# One nanobody and the face it reads on a LytTR regulator

The target is a LytTR family transcriptional regulator from Coprobacillaceae, and the binder is a nanobody; residues are numbered sequentially along each chain.

Target sequence: MIKISFKCSESISEQIKKYLKNNPYIEYVDENQLDSQSVIIILINTIEDLHRAINLKGKYHSDMICVVDDETYMFDLLDIKPVLFMKNPCTEDDLSQMFDFFEMKNNNLDYYIEFKTSYSHIRLCAKTIMYIESYGHNLVVHSEQASFVVREKLSDAFFKLQPYGFIQTHKSFVVNKSFIYKKTSHEIILNDSTQIPIGKTFKKLLKI

Starting nanobody: EVQLVESGGGLVQAGGSLRLSCVASGITIKNRIMAWYRQPPGNERDWVATIIGTSPSYADSVKGRFTVSRDNAKNTLYLQMNSLEPEDTATYYCWDLKLDIWGQGTLVTVSS

Co-folded model of the target and the binder:
């Protein structure tokens, strides 16, 4: 999950939340939950706002997106090394660049997902998982390097993986979108040529 | 090599005063954005004061008691601490925003 904290007006935060509503890997948090993997979206209008941005940077080392009315503090803000500047009011281009930043950040983060095995637990990096297949009371987790048998329901595994770009294509299959090469009306073809079925009832959910 | 070296920490009774120094080498501190942070025993690092050019700011817990300043000739950032309270007991760190570097810290202990 990418944690976002807002230090701006409600109108700005609601506009940004609306633009990000289809990004299940995003969580909105208060300041006390911030860390170096978090993102702060902050409005800079006054010298007091600049001081606040600096102290947050020193405390949490989070990425910063600076929303600015004008260029008054721009040279000072460069030392914060914000990942993005956005105008107030935010333009469509600003919001599009912000969306692209969050997608890139999610793709570069290593998210570890824990699965229950017969004897213990395993932790797998979500971005290395290609697809999951249901087999009896077990799942087969197909990763780039190996396959793993886990003792979980497909629905529970999908719930954990859905924020990381996974989709269910069939009652027995969950697929990582980042490995999809091609879709047809009845199957998903992965980058390694693996063929994954699309269930009749799932076609509507996949918007095919 | 860029270094920030804090000094001036020590033991002081409540109500007393100390002046912390942060001597910079390898950079010129004139017009840099710099700050003081402190870490109380067993707790997380907290912001104390920041200086932007000549504009200072302070955490609410230290306003009116602490003053941040710099001496460009000595390449030194100061934190003047007055009316010290036991709650001010912490290791104090100097920080440079641009390079994101910290000093080693100086311990301040305020006894009741």
């Amino acid at each position: 999950m990418i944690k976002i904290s807002f230090k701006c007006s409600e109108s700005i935060s609601e506009q940004i939340k609306k633009y990000l509503k289809n990004n299940p890997y995003i969580e909105y948090v208060d300041e006390n939950q911030l860390d170096s993997q978090s993102v702060i979206i902050i409005l800079i209008n006054t010298i007091e706002d600049l001081h606040r941005a600096i102290n947050l940077k020193g405390k949490y080392h989070s990425d910063m997106i600076c929303v600015v009315d004008d260029e008054t503090y721009m040279f000072d803000l460069l030392d914060i090394k914000p990942v993005l500047f956005m105008k107030n009011p935010c333009t469509e281009d600003d919001l599009s660049q912000m969306f692209d930043f969050f997608e890139m950040k999610n793709n570069n983060l290593d998210y570890y997902i824990e699965f229950k095995t017969s004897y213990s637990h395993i932790r797998l990096c979500a971005k290395t998982i290609m697809y999951i297949e249901s087999y009896g009371h077990n799942l087969v987790v197909h990763s780039e390097q190996a396959s793993f048998v886990v003792r979980e329901k497909l629905s529970d595994a999908f719930f954990k993986l859905q924020p990381y770009g996974f989709i269910q294509t069939h009652k027995s299959f969950v697929v990582n979108k980042s490995f999809i090469y091609k879709k047809t009306s009845h199957e998903i073809i992965l980058n390694d040529s693996t063929q994954i079925p699309i269930g009749k009832t799932f076609k509507k959910l996949l918007k095919i | 090599e860029v270094q920030l070296v804090e000094s001036g920490g020590g033991l002081v009774q409540a109500g007393g005063s100390l002046r912390l120094s942060c001597v910079a080498s390898g950079i010129t501190i004139k017009n840099r954005i710099m700050a003081w942070y402190r870490q109380p025993p067993g707790n997380e690092r907290d912001w104390v004061a920041t200086i932007i050019g000549t504009s200072p700011s302070y955490a609410d817990s230290v306003k009116g008691r602490f003053t941040v300043s710099r001496d460009n000739a000595k390449n030194t950032l100061y934190l003047q601490m007055n009316s010290l309270e036991p709650e001010d007991t912490a290791t104090y760190y100097c920080w440079d925003l641009k390079l994101d570097i910290w000093g080693q810290g100086t311990l301040v202990t305020v006894s009741s």

Nothing here is measured: the structures are computed, and each change in binding reflects how a structure prediction model rates the interface of that variant.

## CDR3, positions 98 and 97

Problem: The starting design is the first baseline. In its CDR3, the binder's K98 lies against the target's D79, and its backbone hydrogen-bonds to the target's K81. The first design makes the swap K98Y. Is binding to the target worse or better with it?

Solution: Worse, by prediction, so K98 stays. Y98 still lies against D79, now also touches K81, and keeps the backbone hydrogen bond. What goes missing is the positive charge beside the acidic D79, which probably accounts for some of the loss.

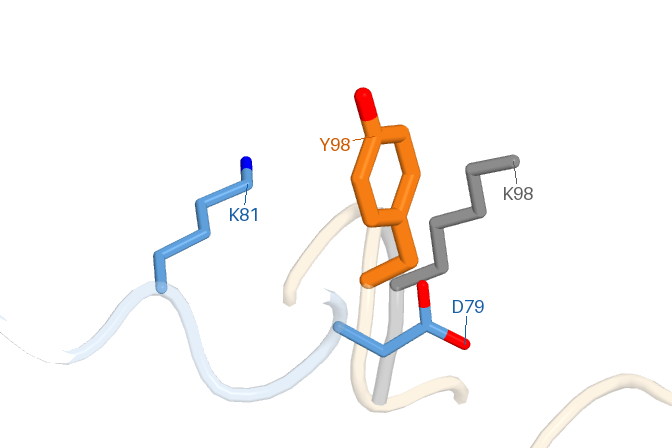
K98Y in close-up, old side chain gray and new one orange, with the target's D79 and K81 in blue. Dashes in these pictures mark polar contacts in a single prediction; the discussion ignores those that don't recur across predictions.

Problem: One position earlier, the binder's L97 nestles among the target's I54, D79 and I80. The next design makes the swap L97Y. Does it reduce the binder's affinity for the target?

Solution: Yes, the predicted affinity falls, and by a large margin. The baseline keeps L97. The model no longer settles Y97 into a trustworthy position against the target, so there are no new contacts to read. Tyrosine is bulkier than leucine and carries a polar hydroxyl, and either feature may suit this spot poorly.

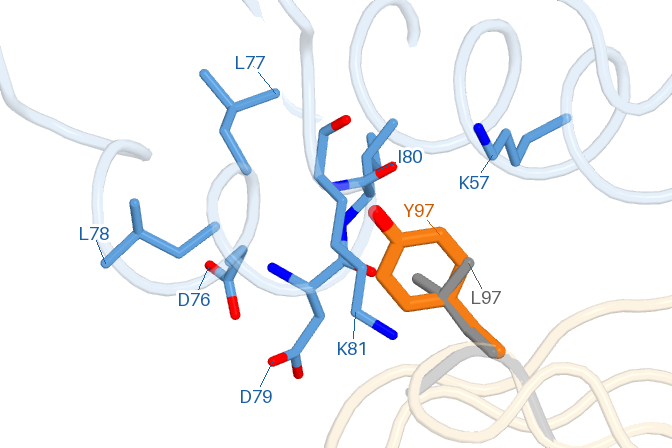
L97Y laid onto the earlier design's pose, with the target's K57, D76, L77, L78, D79, I80 and K81.

## CDR2, positions 57 and 55

Problem: In CDR2, the binder's S57 hydrogen-bonds to the target's H51 and rests against it. The swap S57G takes the side chain away. Will the target be bound less tightly after it?

Solution: No, about equally tightly, as far as the model can tell. With no gain to carry forward, the baseline keeps S57. G57 only grazes H51, and the hydrogen bond is gone. Elsewhere, the binder's T50 picks up contact with the target's I54 while L97 lets go of it. The serine's hydrogen bond seems to contribute little to the prediction.

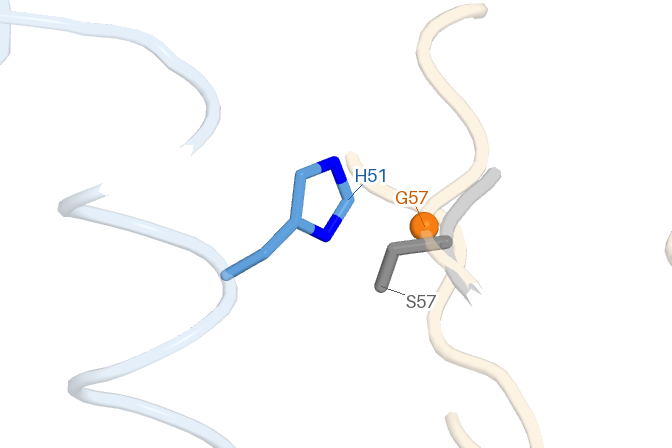
S57G in close-up, with the target's H51.

Problem: Also in CDR2, the binder's S55 reaches the same H51 twice, with one hydrogen bond from its side chain and one from its backbone. This design makes the swap S55N. Is binding to the target worse or better with it?

Solution: Better, the model predicts, and N55 joins the baseline. The new side chain hydrogen-bonds to H51, though the backbone hydrogen bond no longer appears. By count of contacts this is no gain, so the contacts alone do not explain the improvement. A longer polar side chain may simply suit the histidine better.

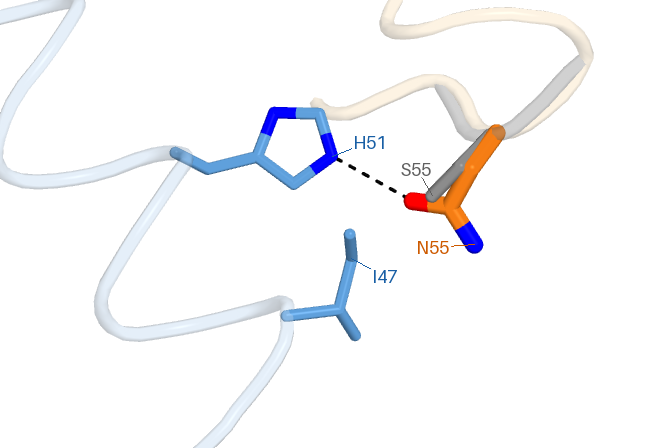
S55N in close-up, with the target's I47 and H51.

Problem: The binder's N55 now hydrogen-bonds to the target's H51. The swap N55L replaces its polar amide with a greasy side chain of similar size. Does N55L reduce the binder's affinity for the target?

Solution: Yes, the predicted affinity drops sharply, and N55 stays. L55 turns up against the target's I47, a sensible greasy pairing, but the hydrogen bond to H51 is lost. The likely reading is that polarity matters more here than extra greasy contact.

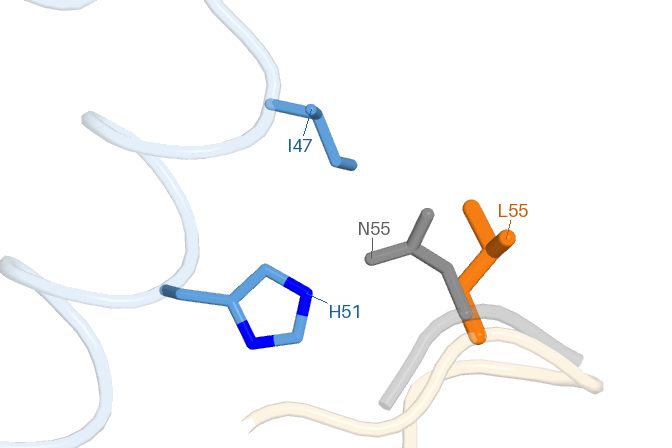
N55L in close-up, with the target's I47 and H51.

## CDR3, positions 95, 100 and 97

Problem: The binder's W95, early in CDR3, lies over the target's I54 and G58. The swap W95H keeps an aromatic ring but a smaller, more polar one. Will the target be bound less tightly after it?

Solution: Yes, far less tightly, according to the model. W95 remains in the baseline. The model cannot place H95 with any assurance, so no replacement contacts can be named. Histidine offers less greasy surface to I54, which probably counts against it.

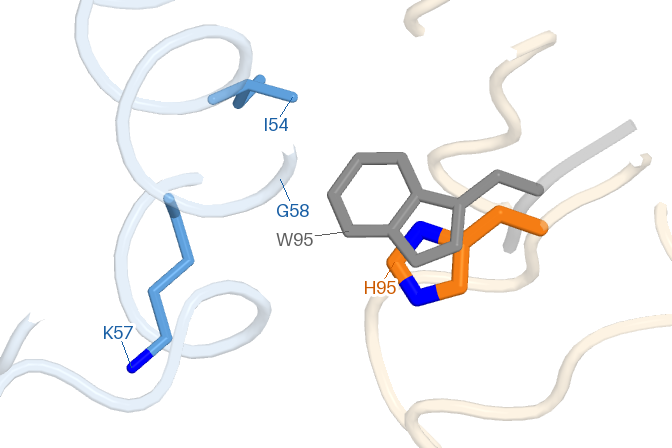
W95H in close-up, with the target's I54, K57 and G58.

Problem: Near the end of CDR3, the binder's D100 makes only marginal contact with the target's H61. The swap D100S removes its negative charge and keeps a small polar group. Is binding to the target worse or better with D100S?

Solution: Worse, in the model's estimate, so D100 is kept. S100 has no lasting contact with the target. Since the aspartate barely made one either, the contacts say little about why; the lost charge is a possible cause, no more.

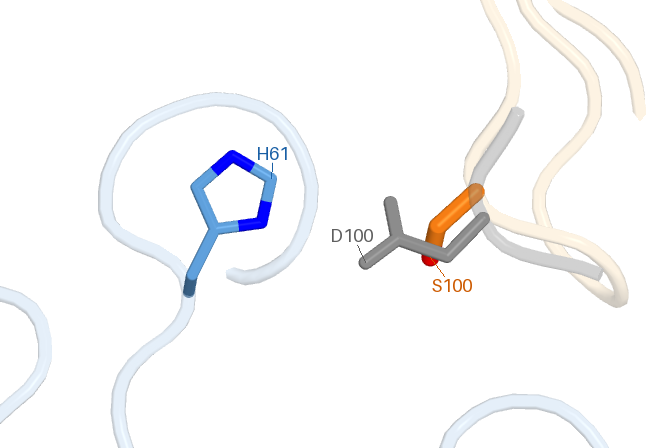
D100S in close-up, with the target's H61.

Problem: L97Y comes up again, this time on a baseline that carries N55. The binder's L97 still sits against the target's I54, D79 and I80. Does the swap reduce the binder's affinity for the target in this new setting?

Solution: Yes, affinity is again predicted to fall by a wide margin, and L97 stays. As before, the model finds no dependable placement for Y97. The change at position 55 does not rescue the tyrosine, which fits the idea that its bulk or its hydroxyl is unwelcome here.

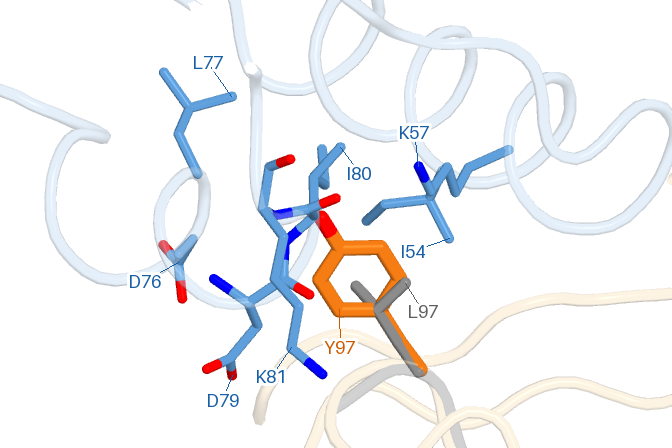
L97Y laid onto the earlier design's pose, with the target's I54, K57, D76, L77, D79, I80 and K81.

## CDR2, positions 57, 50 and 52

Problem: The binder's S57 hydrogen-bonds to the target's H51 and lies against it. The swap S57Q keeps a polar group but puts it on a longer side chain. Will the target be bound less tightly after S57Q?

Solution: Yes, much less tightly, by prediction, and the baseline keeps S57. Q57 still rests against H51 but without the hydrogen bond. That loss alone is a weak explanation, because S57G loses the same bond at no predicted cost. The extra length is the likelier problem.

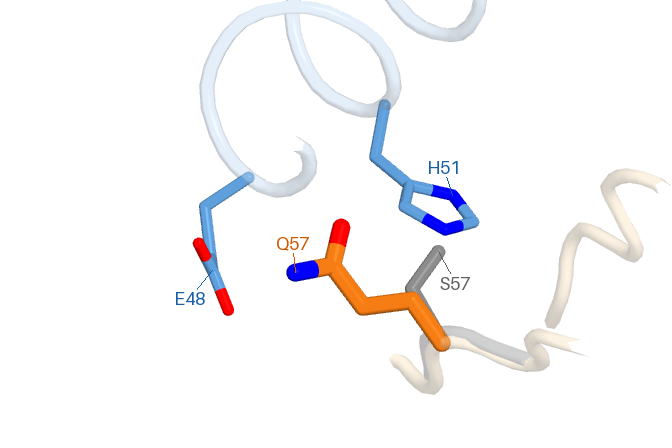
S57Q in close-up, with the target's E48 and H51.

Problem: Two CDR2 swaps now arrive together, T50R and I52D. The binder's T50 rests on the target's H51, while I52 is surrounded by L50, H51 and I54. Is binding to the target worse or better with the pair?

Solution: Worse, and by a large predicted margin, so T50 and I52 both stay. Neither new residue gets a position the model trusts. A charged aspartate is a poor match for L50 and I54, which probably hurts, but the pair cannot show how much of the damage belongs to each swap.

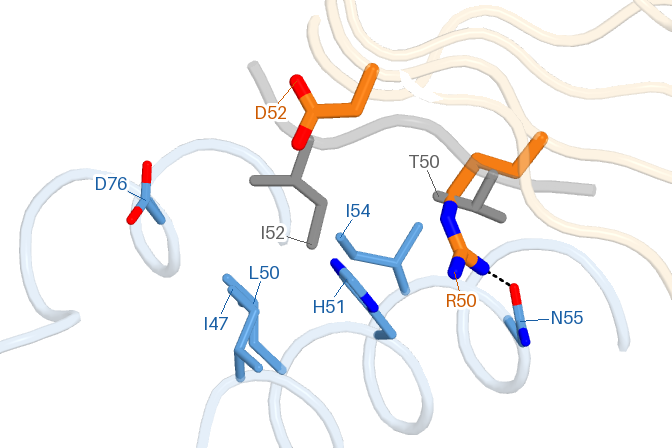
T50R and I52D in close-up, with the target's I47, L50, H51, I54, N55 and D76.

## CDR3, position 97

Problem: The binder's L97, still in contact with the target's I54, D79 and I80, is now replaced by a polar side chain of similar length, in the swap L97Q. Does it reduce the binder's affinity for the target?

Solution: Yes, the model expects a heavy loss, and L97 holds its place. Q97 has no reliable position. Glutamine is not much larger than leucine, so polarity is the more likely fault here: its amide has little to offer beside I54 and I80.

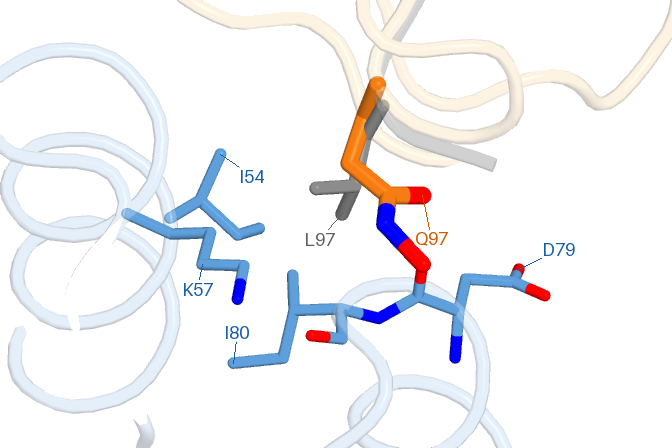
L97Q in close-up, with the target's I54, K57, D79 and I80.

## CDR2, position 50

Problem: The binder's T50 rests against the target's H51. The swap T50S trims away one methyl group and keeps the hydroxyl. Will the target be bound less tightly after it?

Solution: No, more tightly, the model predicts, and S50 enters the baseline. S50 hydrogen-bonds to H51. Around it, the binder's Y37 gains a hydrogen bond to the backbone of the target's I54, D46 forms a salt bridge with K59, and N55 touches I47. In exchange, S57 loses its hydrogen bond to H51 and L97 its contact with I54. The smaller side chain may let the binder settle slightly differently.

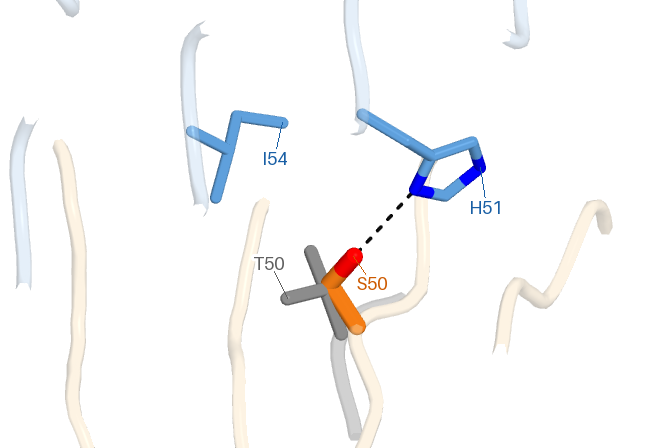
T50S in close-up, with the target's H51 and I54.

## CDR2 and CDR3, positions 56 and 97

Problem: This design pairs P56I with L97V. The binder's P56 just grazes the target's E48 and H51, while L97 lies against D79 and I80. Is binding to the target worse or better with both swaps?

Solution: Better, by prediction, and both I56 and V97 are carried forward. V97 keeps the contacts with D79 and I80, and I56 still only grazes H51. The binder's I33 now reaches D79, and Y37 adds a hydrogen bond to the backbone of G58, while N55 loses a backbone hydrogen bond to H51. Valine is smaller than leucine but just as greasy, which suits I80. The swaps came together, so neither can claim the gain.

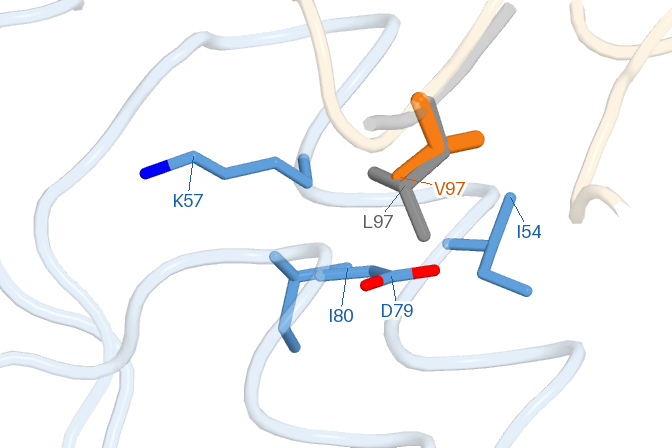
L97V in close-up, with the target's I54, K57, D79 and I80.

## CDR3, position 100

Problem: The binder's D100 still makes no more than a passing contact with the target's H61. The swap D100L exchanges its charge for a greasy side chain. Does it reduce the binder's affinity for the target?

Solution: Yes, the predicted affinity falls steeply, and D100 stays. L100 finds no stable partner on the target, the whole binder shifts in the model, and Y37 loses its contact with K59. Leucine gives up the aspartate's charge and polarity, a plausible cause, though D100's own slight contact does not explain so large an effect.

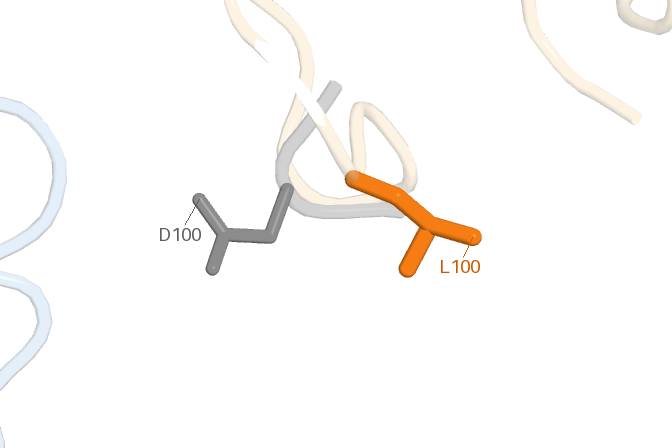
D100L, with the old binder laid onto the new pose; no target residue is close enough to be drawn.

## CDR2 with CDR3, then CDR2 alone

Problem: Two swaps come together, S50T and K98D. The binder's S50 hydrogen-bonds to the target's H51; K98 lies against D79, with a backbone hydrogen bond to K81. Will the target be bound less tightly after them?

Solution: Yes, far less tightly, in the model's view, and the baseline is unchanged. T50 rests on H51 and I54 without the hydrogen bond. D98 keeps the backbone bond and gains a salt bridge with K81, but sits close to the like-charged D79. Y37 loses its hydrogen bonds to the backbones of I54 and G58, and D46 its salt bridge with K59. Repulsion from D79 probably contributes, but the two swaps cannot be separated.

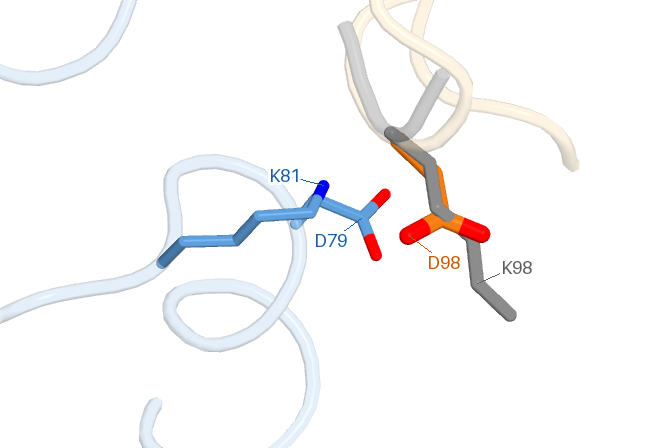
K98D in close-up, with the target's D79 and K81.

Problem: The last design combines S50T with N55S, restoring the starting residues at both positions. The binder's S50 and N55 each hydrogen-bond to the target's H51, and N55 also touches I47. Is binding to the target worse or better with the pair?

Solution: Worse, the model predicts, so S50 and N55 remain. S55 keeps both of the asparagine's contacts. T50 rests on H51 and hydrogen-bonds to the target's own N55. Y37 again loses its hydrogen bonds to the backbones of I54 and G58, and W95 its contact with I54. Those losses fit the result, but the blame cannot be divided between the swaps.

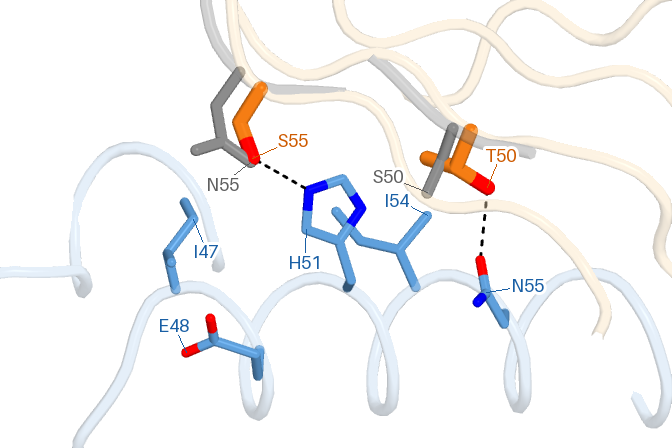
N55S and S50T in close-up, with the target's I47, E48, H51, I54 and N55.

## The best design as a whole

The overall best is the baseline carrying S50, N55, I56 and V97, and it is predicted to bind far better than the starting nanobody.

Final nanobody: EVQLVESGGGLVQAGGSLRLSCVASGITIKNRIMAWYRQPPGNERDWVASIIGTNISYADSVKGRFTVSRDNAKNTLYLQMNSLEPEDTATYYCWDVKLDIWGQGTLVTVSS

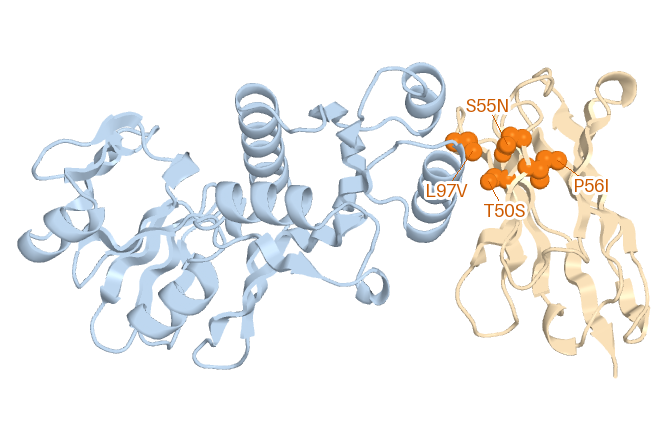
The whole final complex, target pale blue and binder pale orange, with the side chains that differ from the start as orange spheres.

## What this target wants from a binder

What does the target's greasy patch ask for? The predictions favor a compact, greasy side chain at position 97, against I80 and beside D79: leucine and valine both serve, while tyrosine and glutamine fail badly. W95 belongs over I54 and G58, and histidine is no substitute. I52, among I47, L50, H51 and I54, looks best left greasy, though its only replacement was tested alongside another.

What does H51 ask for? Small or medium polar side chains around it. Asparagine beats serine at position 55, and leucine there is costly. Serine beats threonine at position 50 when tested alone. Position 57 tolerates serine or glycine but not the longer glutamine.

What about charge? The predictions favor lysine at position 98, near D79; tyrosine is worse, and aspartate did badly in a pair. They also favor keeping D100, although its contacts do not show why. In the framework, Y37 bonds to the target's backbone at I54, N55 and G58, and D46 pairs with K59. Neither was ever swapped, so their importance is inferred from the modelled contacts alone.

What should be avoided? Bulk or polarity at 97, extra length at 57, and a greasy side chain at 55 or 100. The effect of I56 remains open, since it was only tried together with V97.